A loop methionine, with its long, flexible, hydrophobic side chain, stands out at this site on the archaeal 6-carboxytetrahydropterin synthase QueD. Around it lie histidines, small polar residues and a few charges, spread over strands and loops.

Target sequence: MRLCREFYFDSSHFLPNYKGKCETMHGHTYKLEIVVEGEIGNDGMVMDFHKIGDVVEKEVIDKIDHKILNDIIENPTAENIIVWVRGMLDGKLPLYSIKLWEGKGKWAELVCR

Starting design, an 88-residue minibinder: RRRRRHRRLTAEDKRAFRRYGRLAEEHLGIPVERFERALDEAERNPRNLIHLFVLANEVDERIEERGVEAPELEAAQAEVQRIFERIF

The two are predicted to dock like this:
Amino acid sequence: MRLCREFYFDSSHFLPNYKGKCETMHGHTYKLEIVVEGEIGNDGMVMDFHKIGDVVEKEVIDKIDHKILNDIIENPTAENIIVWVRGMLDGKLPLYSIKLWEGKGKWAELVCR
Amino acid sequence: RRRRRHRRLTAEDKRAFRRYGRLAEEHLGIPVERFERALDEAERNPRNLIHLFVLANEVDERIEERGVEAPELEAAQAEVQRIFERIF
């Protein structure tokens, strides 16, 4: 059984050009989708949705929301943001997948298994 | 060591953002109210300057998607980018 919680955060980043040119600072409203997996317990739940929320807010959102991502994550592409999120949540939630939207129609997904 | 990322917008900076918002509405249909709201939020808490970055990126994306040629909008965007670089 899988449960999903969605989160939004506003952050900015720049991505260094391979040719030594820097891109200008960009701001995004990101959507973060956290999927956990487990068996239905005796209380009828895999996990409390508020528990998922509390962990992700504390370990991820509070650290990156309204921040310049380059101060926290080296080379903050969508892919590298997801890898960082996995690292922050590893051992804290039974992660199935992480999906990140970087604005309209642009997303990356990591299946953690 | 100062928290320079929390500096406030000057009156001139706000005028530049309002001009930018009017041009974005005229050329791209982005409601000018979004820019006014983002300015108000940034005045209350400088952390919220991020919302202006988000709007600036949305303007850039719509210009690209629609192929809009609007030199006055692009000039206004360059002015607000200079403000971003000064504050952040």
């Amino acid at each position: 059984m899988r449960l999903c919680r969605e989160f939004y955060f506003d952050s900015s980043h720049f991505l260094p050009n391979y040719k030594g040119k820097c891109e200008t600072m960009h701001g995004h409203t990101y959507k973060l989708e956290i999927v956990v997996e487990g068996e239905i317990g005796n209380d009828g739940m895999v996990m409390d949705f508020h528990k998922i929320g509390d962990v992700v807010e504390k370990e991820v959102i509070d650290k990156i929301d309204h921040k310049i991502l380059n101060d926290i994550i080296e080379n903050p592409t969508a892919e590298n943001i997801i890898v960082w999120v996995r690292g922050m949540l590893d051992g804290k939630l039974p992660l199935y997948s992480i999906k990140l939207w970087e604005g309209k129609g642009k997303w990356a997904e990591l299946v953690c298994r | 060591r100062r928290r320079r990322r929390h500096r406030r917008l000057t009156a001139e900076d706000k005028r530049a953002f309002r001009r930018y918002g009017r041009l974005a509405e005229e050329h791209l249909g982005i409601p000018v109210e979004r820019f006014e709201r983002a300015l108000d939020e940034a005045e209350r808490n400088p952390r919220n300057l991020i919302h202006l970055f988000v709007l600036a990126n949305e303007v850039d994306e719509r210009i690209e998607e629609r192929g809009v040629e609007a030199p006055e909008l692009e000039a206004a965007q360059a002015e607000v980018q200079r403000i971003f670089e000064r504050i952040f």

All structures and outcomes here are predictions, not measurements, and real binding may differ.

## Step 1: Positions 47 and 53

R47->P + F53->N, both in binder helix 3, ranks better and becomes the working design. The starting design has no reliable placement on the target, whereas this one docks. N53 hydrogen-bonds to target S12 and to the backbone of M25, H26 and G27, and also lies against those three. P47 makes no lasting contact. An amide can both donate and accept hydrogen bonds, so it plausibly suits this backbone better than a phenyl ring, though neither replacement is tested alone.

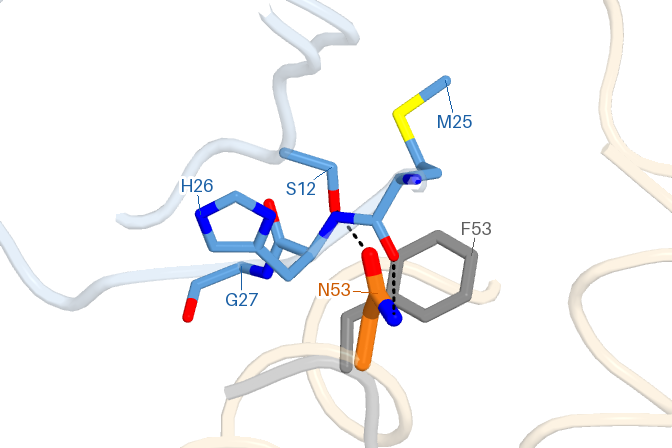
F53->N, with the old side chain in gray, the new one in orange, and target S12, M25, H26 and G27 in blue. Throughout, dashed lines are the polar contacts of just the one model drawn; the text counts only contacts that most of the models share.

## Step 2: Positions 4 and 41

R4->F + E41->S leaves the ranking about level and is not kept. In the binder's N-terminal loop, R4 has no stable partner, while F4 rests against target F14, M25, I68, N70 and D71 and bonds to D71 through its backbone. In helix 2, S41 gives up a faint touch on target H66. Binder H6 gains contact with target I68, and N53 loses its bond to target G27. The added packing brings no net benefit.

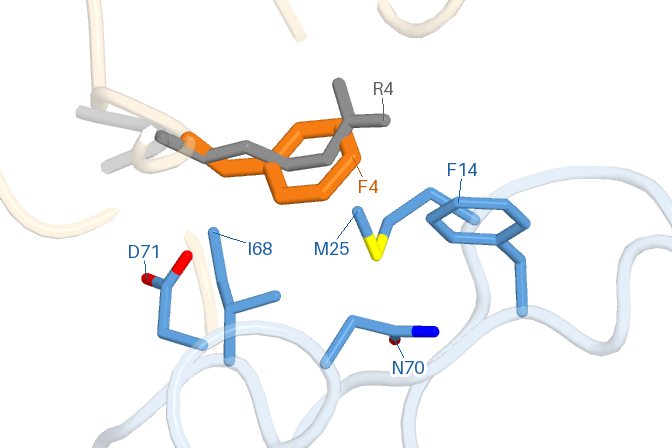
R4->F beside target F14, M25, I68, N70 and D71.

## Step 3: Position 50

I50->A ranks far worse and is discarded. From helix 3, I50 nestles against target D10, S11, S12, H66 and K67. With alanine, the binder can no longer be placed with confidence. The likely reason is that a methyl group is too small to fill this space between strand and loop.

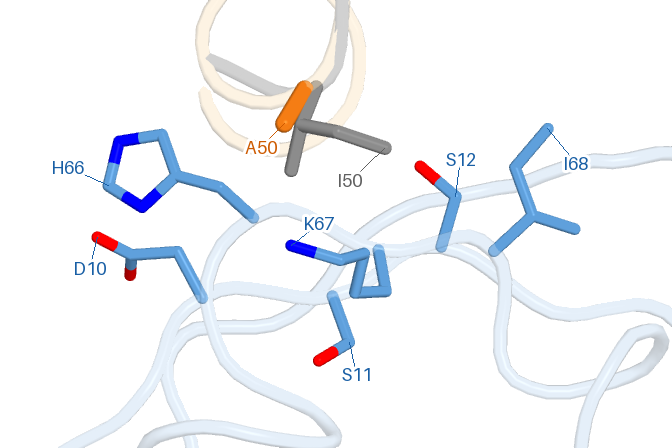
I50->A, with the variant laid onto the earlier design's pose, near target D10, S11, S12, H66 and K67.

## Step 4: Positions 47 and 57

With P47->K + S57 in place of N57 (N57->S), the design ranks better, and both helix 3 replacements carry forward. S57 bonds to the target G27 backbone just as N57 does. K47 sits near the like charge of target K67, where proline makes no contact. The binder also loses the N48 bond to the target H66 backbone, N53 packing against target G27, and the D60 salt bridge to target K21. These contacts do not explain the gain.

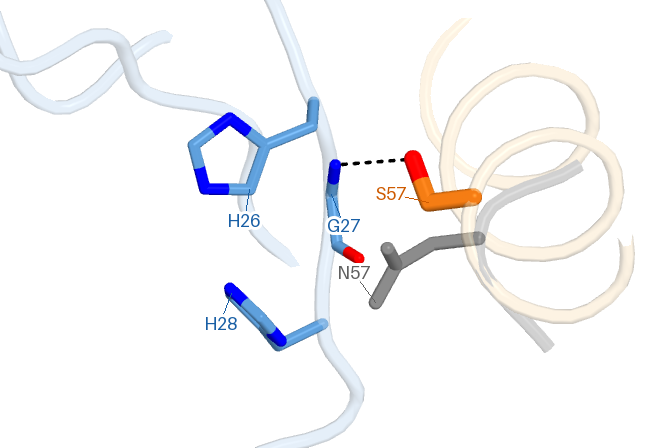
N57->S alongside target H26, G27 and H28.

## Step 5: Position 81

Q81->N makes little difference to the ranking, so Q81 stays. Neither amide holds a contact with the target from this helix 4 position, which fits the flat result.

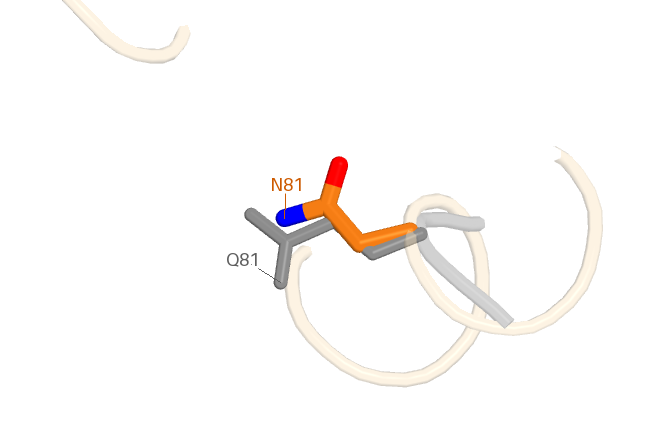
Q81->N, with no target residue near enough to draw.

## Step 6: Positions 1 and 61

R1->H + E61->R ranks about even with the working design and is set aside. Neither residue at the binder's N-terminus engages the target. In helix 3, R61 forfeits the salt bridge from E61 to target K106, which suggests that this charge pair contributes little.

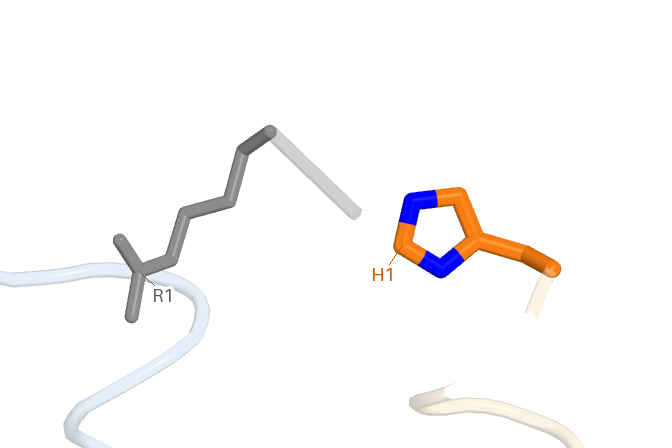
R1->H, with the old binder laid onto the new pose and no target residue within drawing range.

## Step 7: Position 4

The ranking is essentially unchanged by R4->M, and it is not adopted. In the current working design, loop residue R4 leans on target I68 and forms a salt bridge with D71. Methionine keeps only the I68 contact, so this salt bridge also looks dispensable.

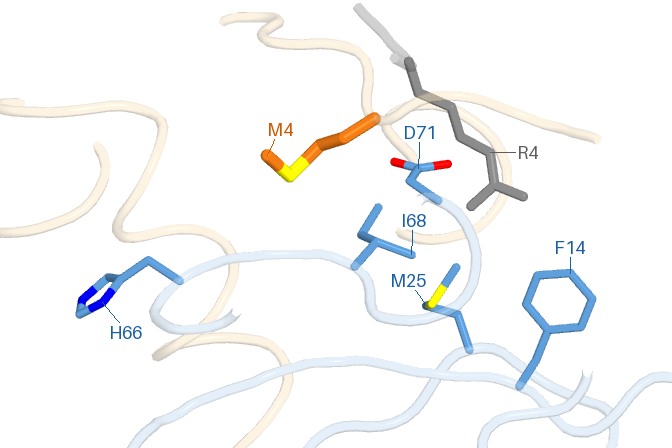
R4->M near target F14, M25, H66, I68 and D71.

## Step 8: Positions 50 and 57

I50->T + S57->T comes out far worse, and the working design stands. T50 still meets target D10 and S11 but, unlike isoleucine, misses H66 and K67. Binder H51 also loses its bond to target H66. T57 keeps the bond to the target G27 backbone and adds contact with H26. Given step 3, the smaller, more polar side chain at 50 is the likelier cause, though T57 may contribute.

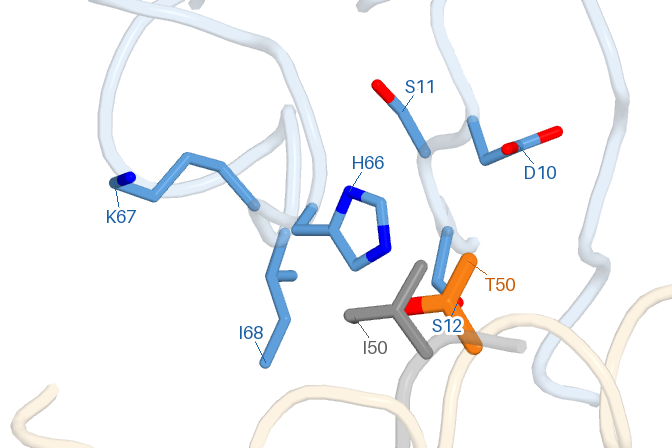
I50->T among target D10, S11, S12, H66, K67 and I68.

## Step 9: Positions 50 and 51

I50->S + H51->S ranks far worse and is dropped. In the working design, these helix 3 neighbours both span target D10 and H66, I50 by packing and H51 by packing and hydrogen bonds. The serine variant has no dependable docked arrangement, probably because such short side chains cannot bridge the gap.

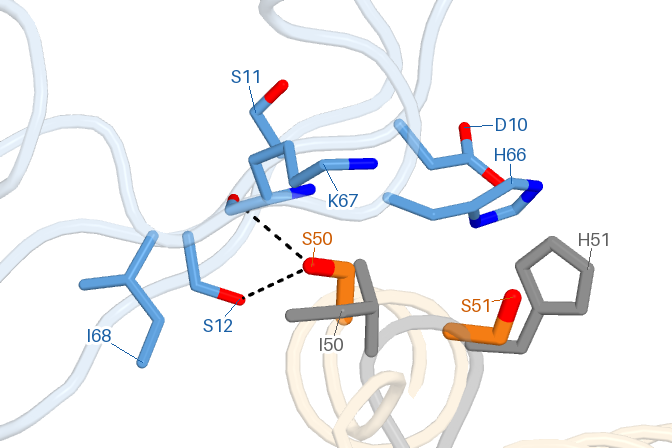
I50->S + H51->S with target D10, S11, S12, H66 and K67.

## Step 10: Positions 53 and 57

N53->S + S57->Q gives a worse ranking, and neither is retained. S53 keeps the bond to target S12 but loses those to the M25 and G27 backbone. Q57 trades its predecessor's G27 backbone bond for a bond to target H26 and packing along H26 to H28. Binder H51 releases target D10, while Q81 and F84 pick up target M25. The new contacts apparently cannot make up for the lost hydrogen bonds.

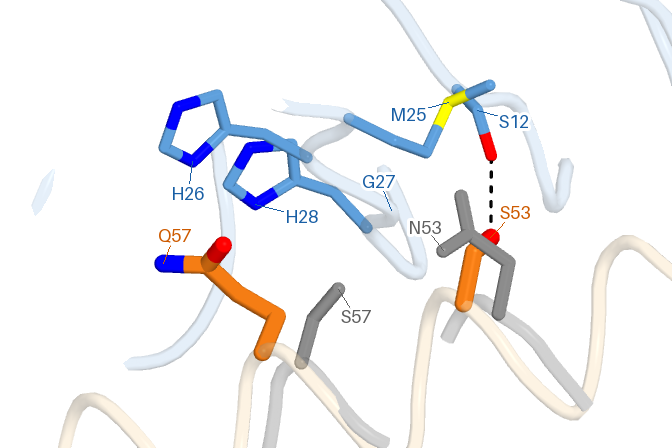
N53->S + S57->Q facing target S12, M25, H26, G27 and H28.

## Step 11: Positions 53 and 57 again

Under N53->M + S57->N the design ranks far worse, so both are rejected. M53 touches target M25 but makes none of asparagine's hydrogen bonds, and N57 lies against target H26 without bonding to G27. Binder F88 loses target M25, although D60 regains its salt bridge to target K21. Since N57 can bond to G27 when N53 is present, the missing amide at 53 is the stronger suspect.

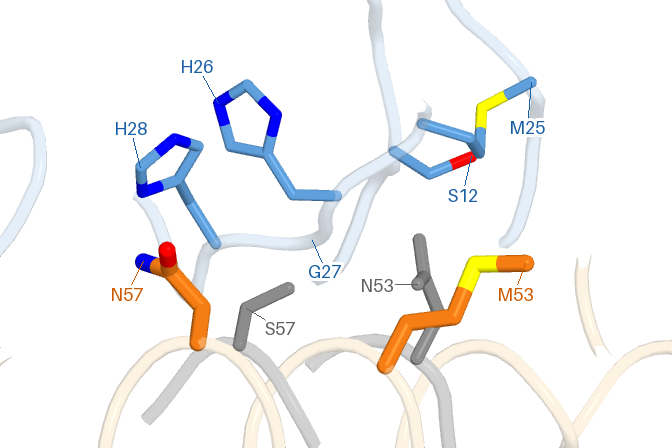
N53->M + S57->N next to target S12, M25, H26, G27 and H28.

## Step 12: Positions 51 and 85

H51->N + E85->M ranks better, giving a new working design. N51 preserves histidine's hydrogen bonds to target D10 and H66 without the ring's packing. In helix 4, E85 only grazes target T24, while M85 settles against T24 and M25. Binder N53 loses its packing against target H26. A flexible hydrophobic side chain plausibly suits the target's methionine loop better than a carboxylate, but the credit belongs to the pair.

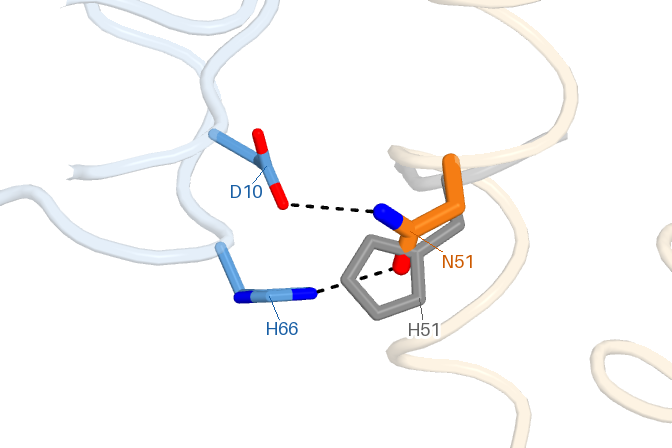
H51->N with target D10 and H66.

## Step 13: Position 6

H6->F earns a better ranking and joins the working design. H6, in the N-terminal loop, has no persistent contact, whereas F6 lies against target I68. This replacement is made alone, and the gain probably comes from covering that hydrophobic side chain with a nonpolar ring.

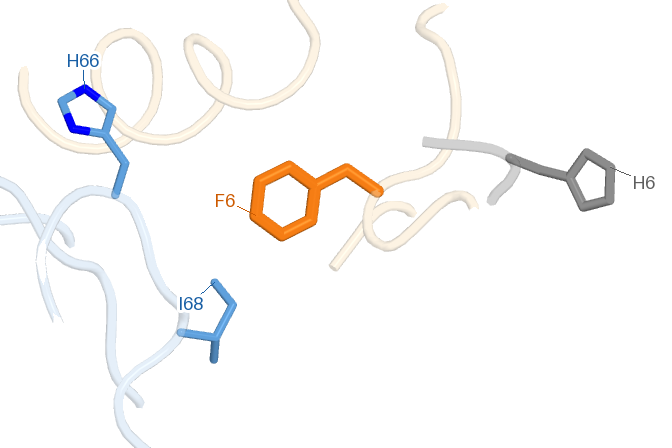
H6->F near target H66 and I68, with the old binder laid onto the new pose.

## Step 14: Positions 34 and 61

R34->E + E61->D roughly ties with the working design and is not carried forward. Position 34, in helix 2, stays out of the interface either way. The shorter D61 loses the salt bridge to target K106, again at no evident cost, while binder N53 regains contact with target H26.

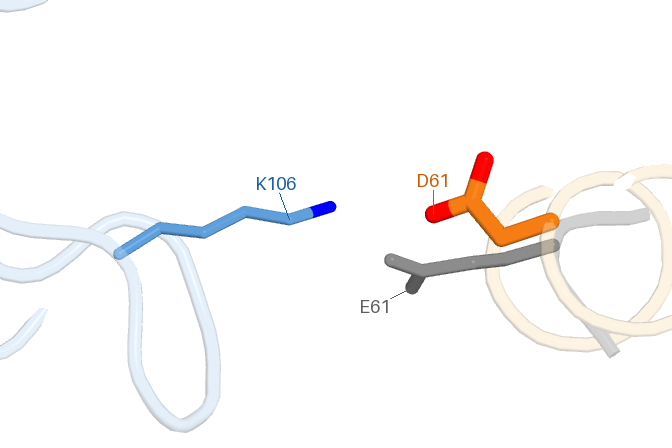
E61->D and target K106.

## Step 15: Positions 51 and 88

N51->R + F88->V ranks worse and is left behind. R51 exchanges the hydrogen bonds to target D10 and H66 for a salt bridge with D10 and packing against H66. At the binder's C-terminus, V88 touches target M25 and I68 as F88 does, and some packing is gained elsewhere. The cost may lie in the lost H66 bond or in valine's smaller surface.

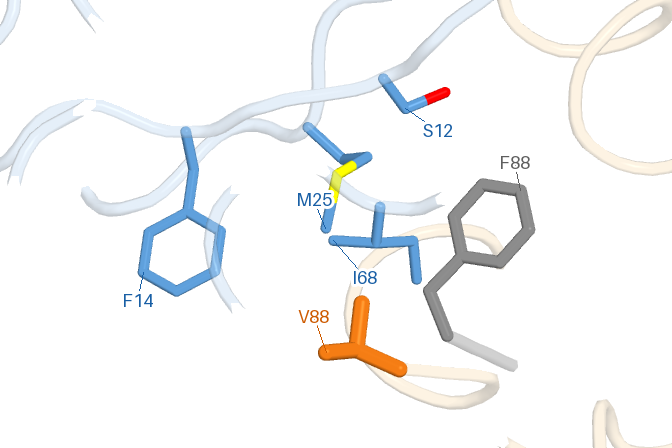
F88->V beside target S12, F14, M25 and I68.

## Step 16: Positions 53 and 88

N53->Q + F88->L fares far worse than the working design, which stays. Q53 retains the bonds to target S12 and the M25 backbone but misses G27. L88 keeps target M25 and loses I68. Binder N51 also lets go of target D10, and M85 of target E23 and T24. The longer amide may shift the whole interface, although L88 could share the responsibility.

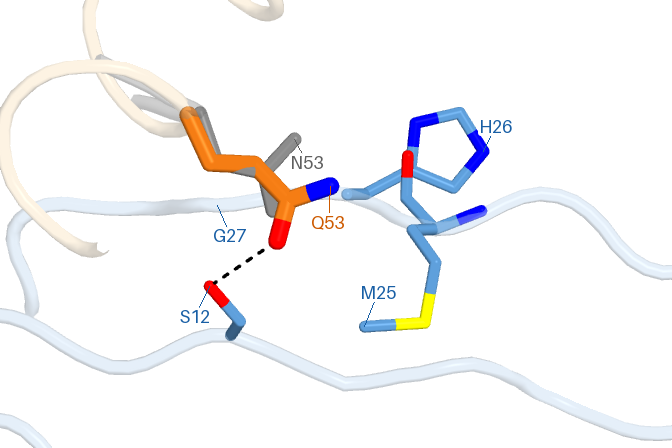
N53->Q with target S12, M25, H26 and G27.

## Step 17: Position 48

N48->T ranks about the same, so N48 remains. Both side chains only brush target H66 from helix 3, consistent with a peripheral role.

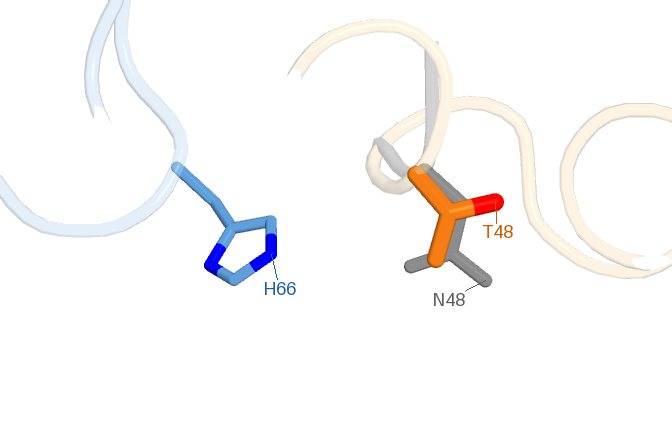
N48->T near target H66.

## Step 18: Positions 53 and 60

N53->I + D60->A ranks far worse and is not taken up. I53 sits against target S12, M25 and H26, but its hydrocarbon side chain cannot supply asparagine's hydrogen bonds. Binder N51 loses its bond to target D10, while R4, Q81 and F84 gain contacts at target F14 or M25. Neither D60 nor A60, farther along helix 3, engages the target, which points to position 53 as the probable cause.

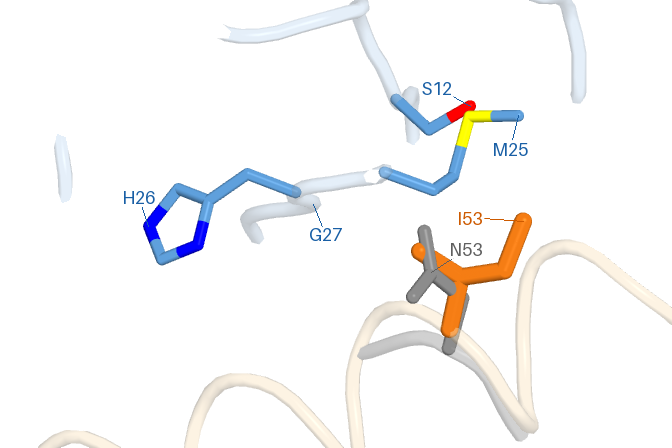
N53->I against target S12, M25, H26 and G27.

## What the predictions favor

The best design is the working design from step 13, which ranks far better than the start and has a confidently predicted interface. It carries H6->F + R47->K + H51->N + F53->N + N57->S + E85->M.

Final sequence: RRRRRFRRLTAEDKRAFRRYGRLAEEHLGIPVERFERALDEAERNPKNLINLNVLASEVDERIEERGVEAPELEAAQAEVQRIFMRIF

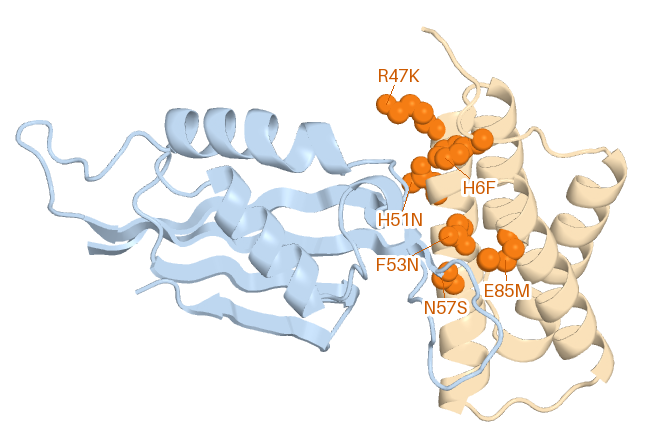
The whole final complex, with the target in pale blue, the binder in pale orange, and side chains that differ from the start as orange spheres.

The predictions favor a helix laid against the target's strands. Binder position 50 calls for a bulky hydrophobic side chain, isoleucine here, against target D10, S11 and H66. Position 51 suits a polar residue that hydrogen-bonds to both D10 and H66. Asparagine is preferred at 53, where it links target S12 to the M25 and G27 backbone. Farther along the helix, V54 covers target G27 and H28, and a small serine at 57 bonds to the G27 backbone.

Around this core, the predictions favor hydrophobic cover for the target's loops: binder F6 on I68, M85 on E23, T24 and M25, and F88 on M25 and I68. Salt bridges to target D71 or K106 appear to add little.

The changes to avoid are shrinking binder I50 and giving up N53. Every variant with a shorter, longer or nonpolar residue at 53 ranks worse, even when it gains packing, though each also carries a second replacement.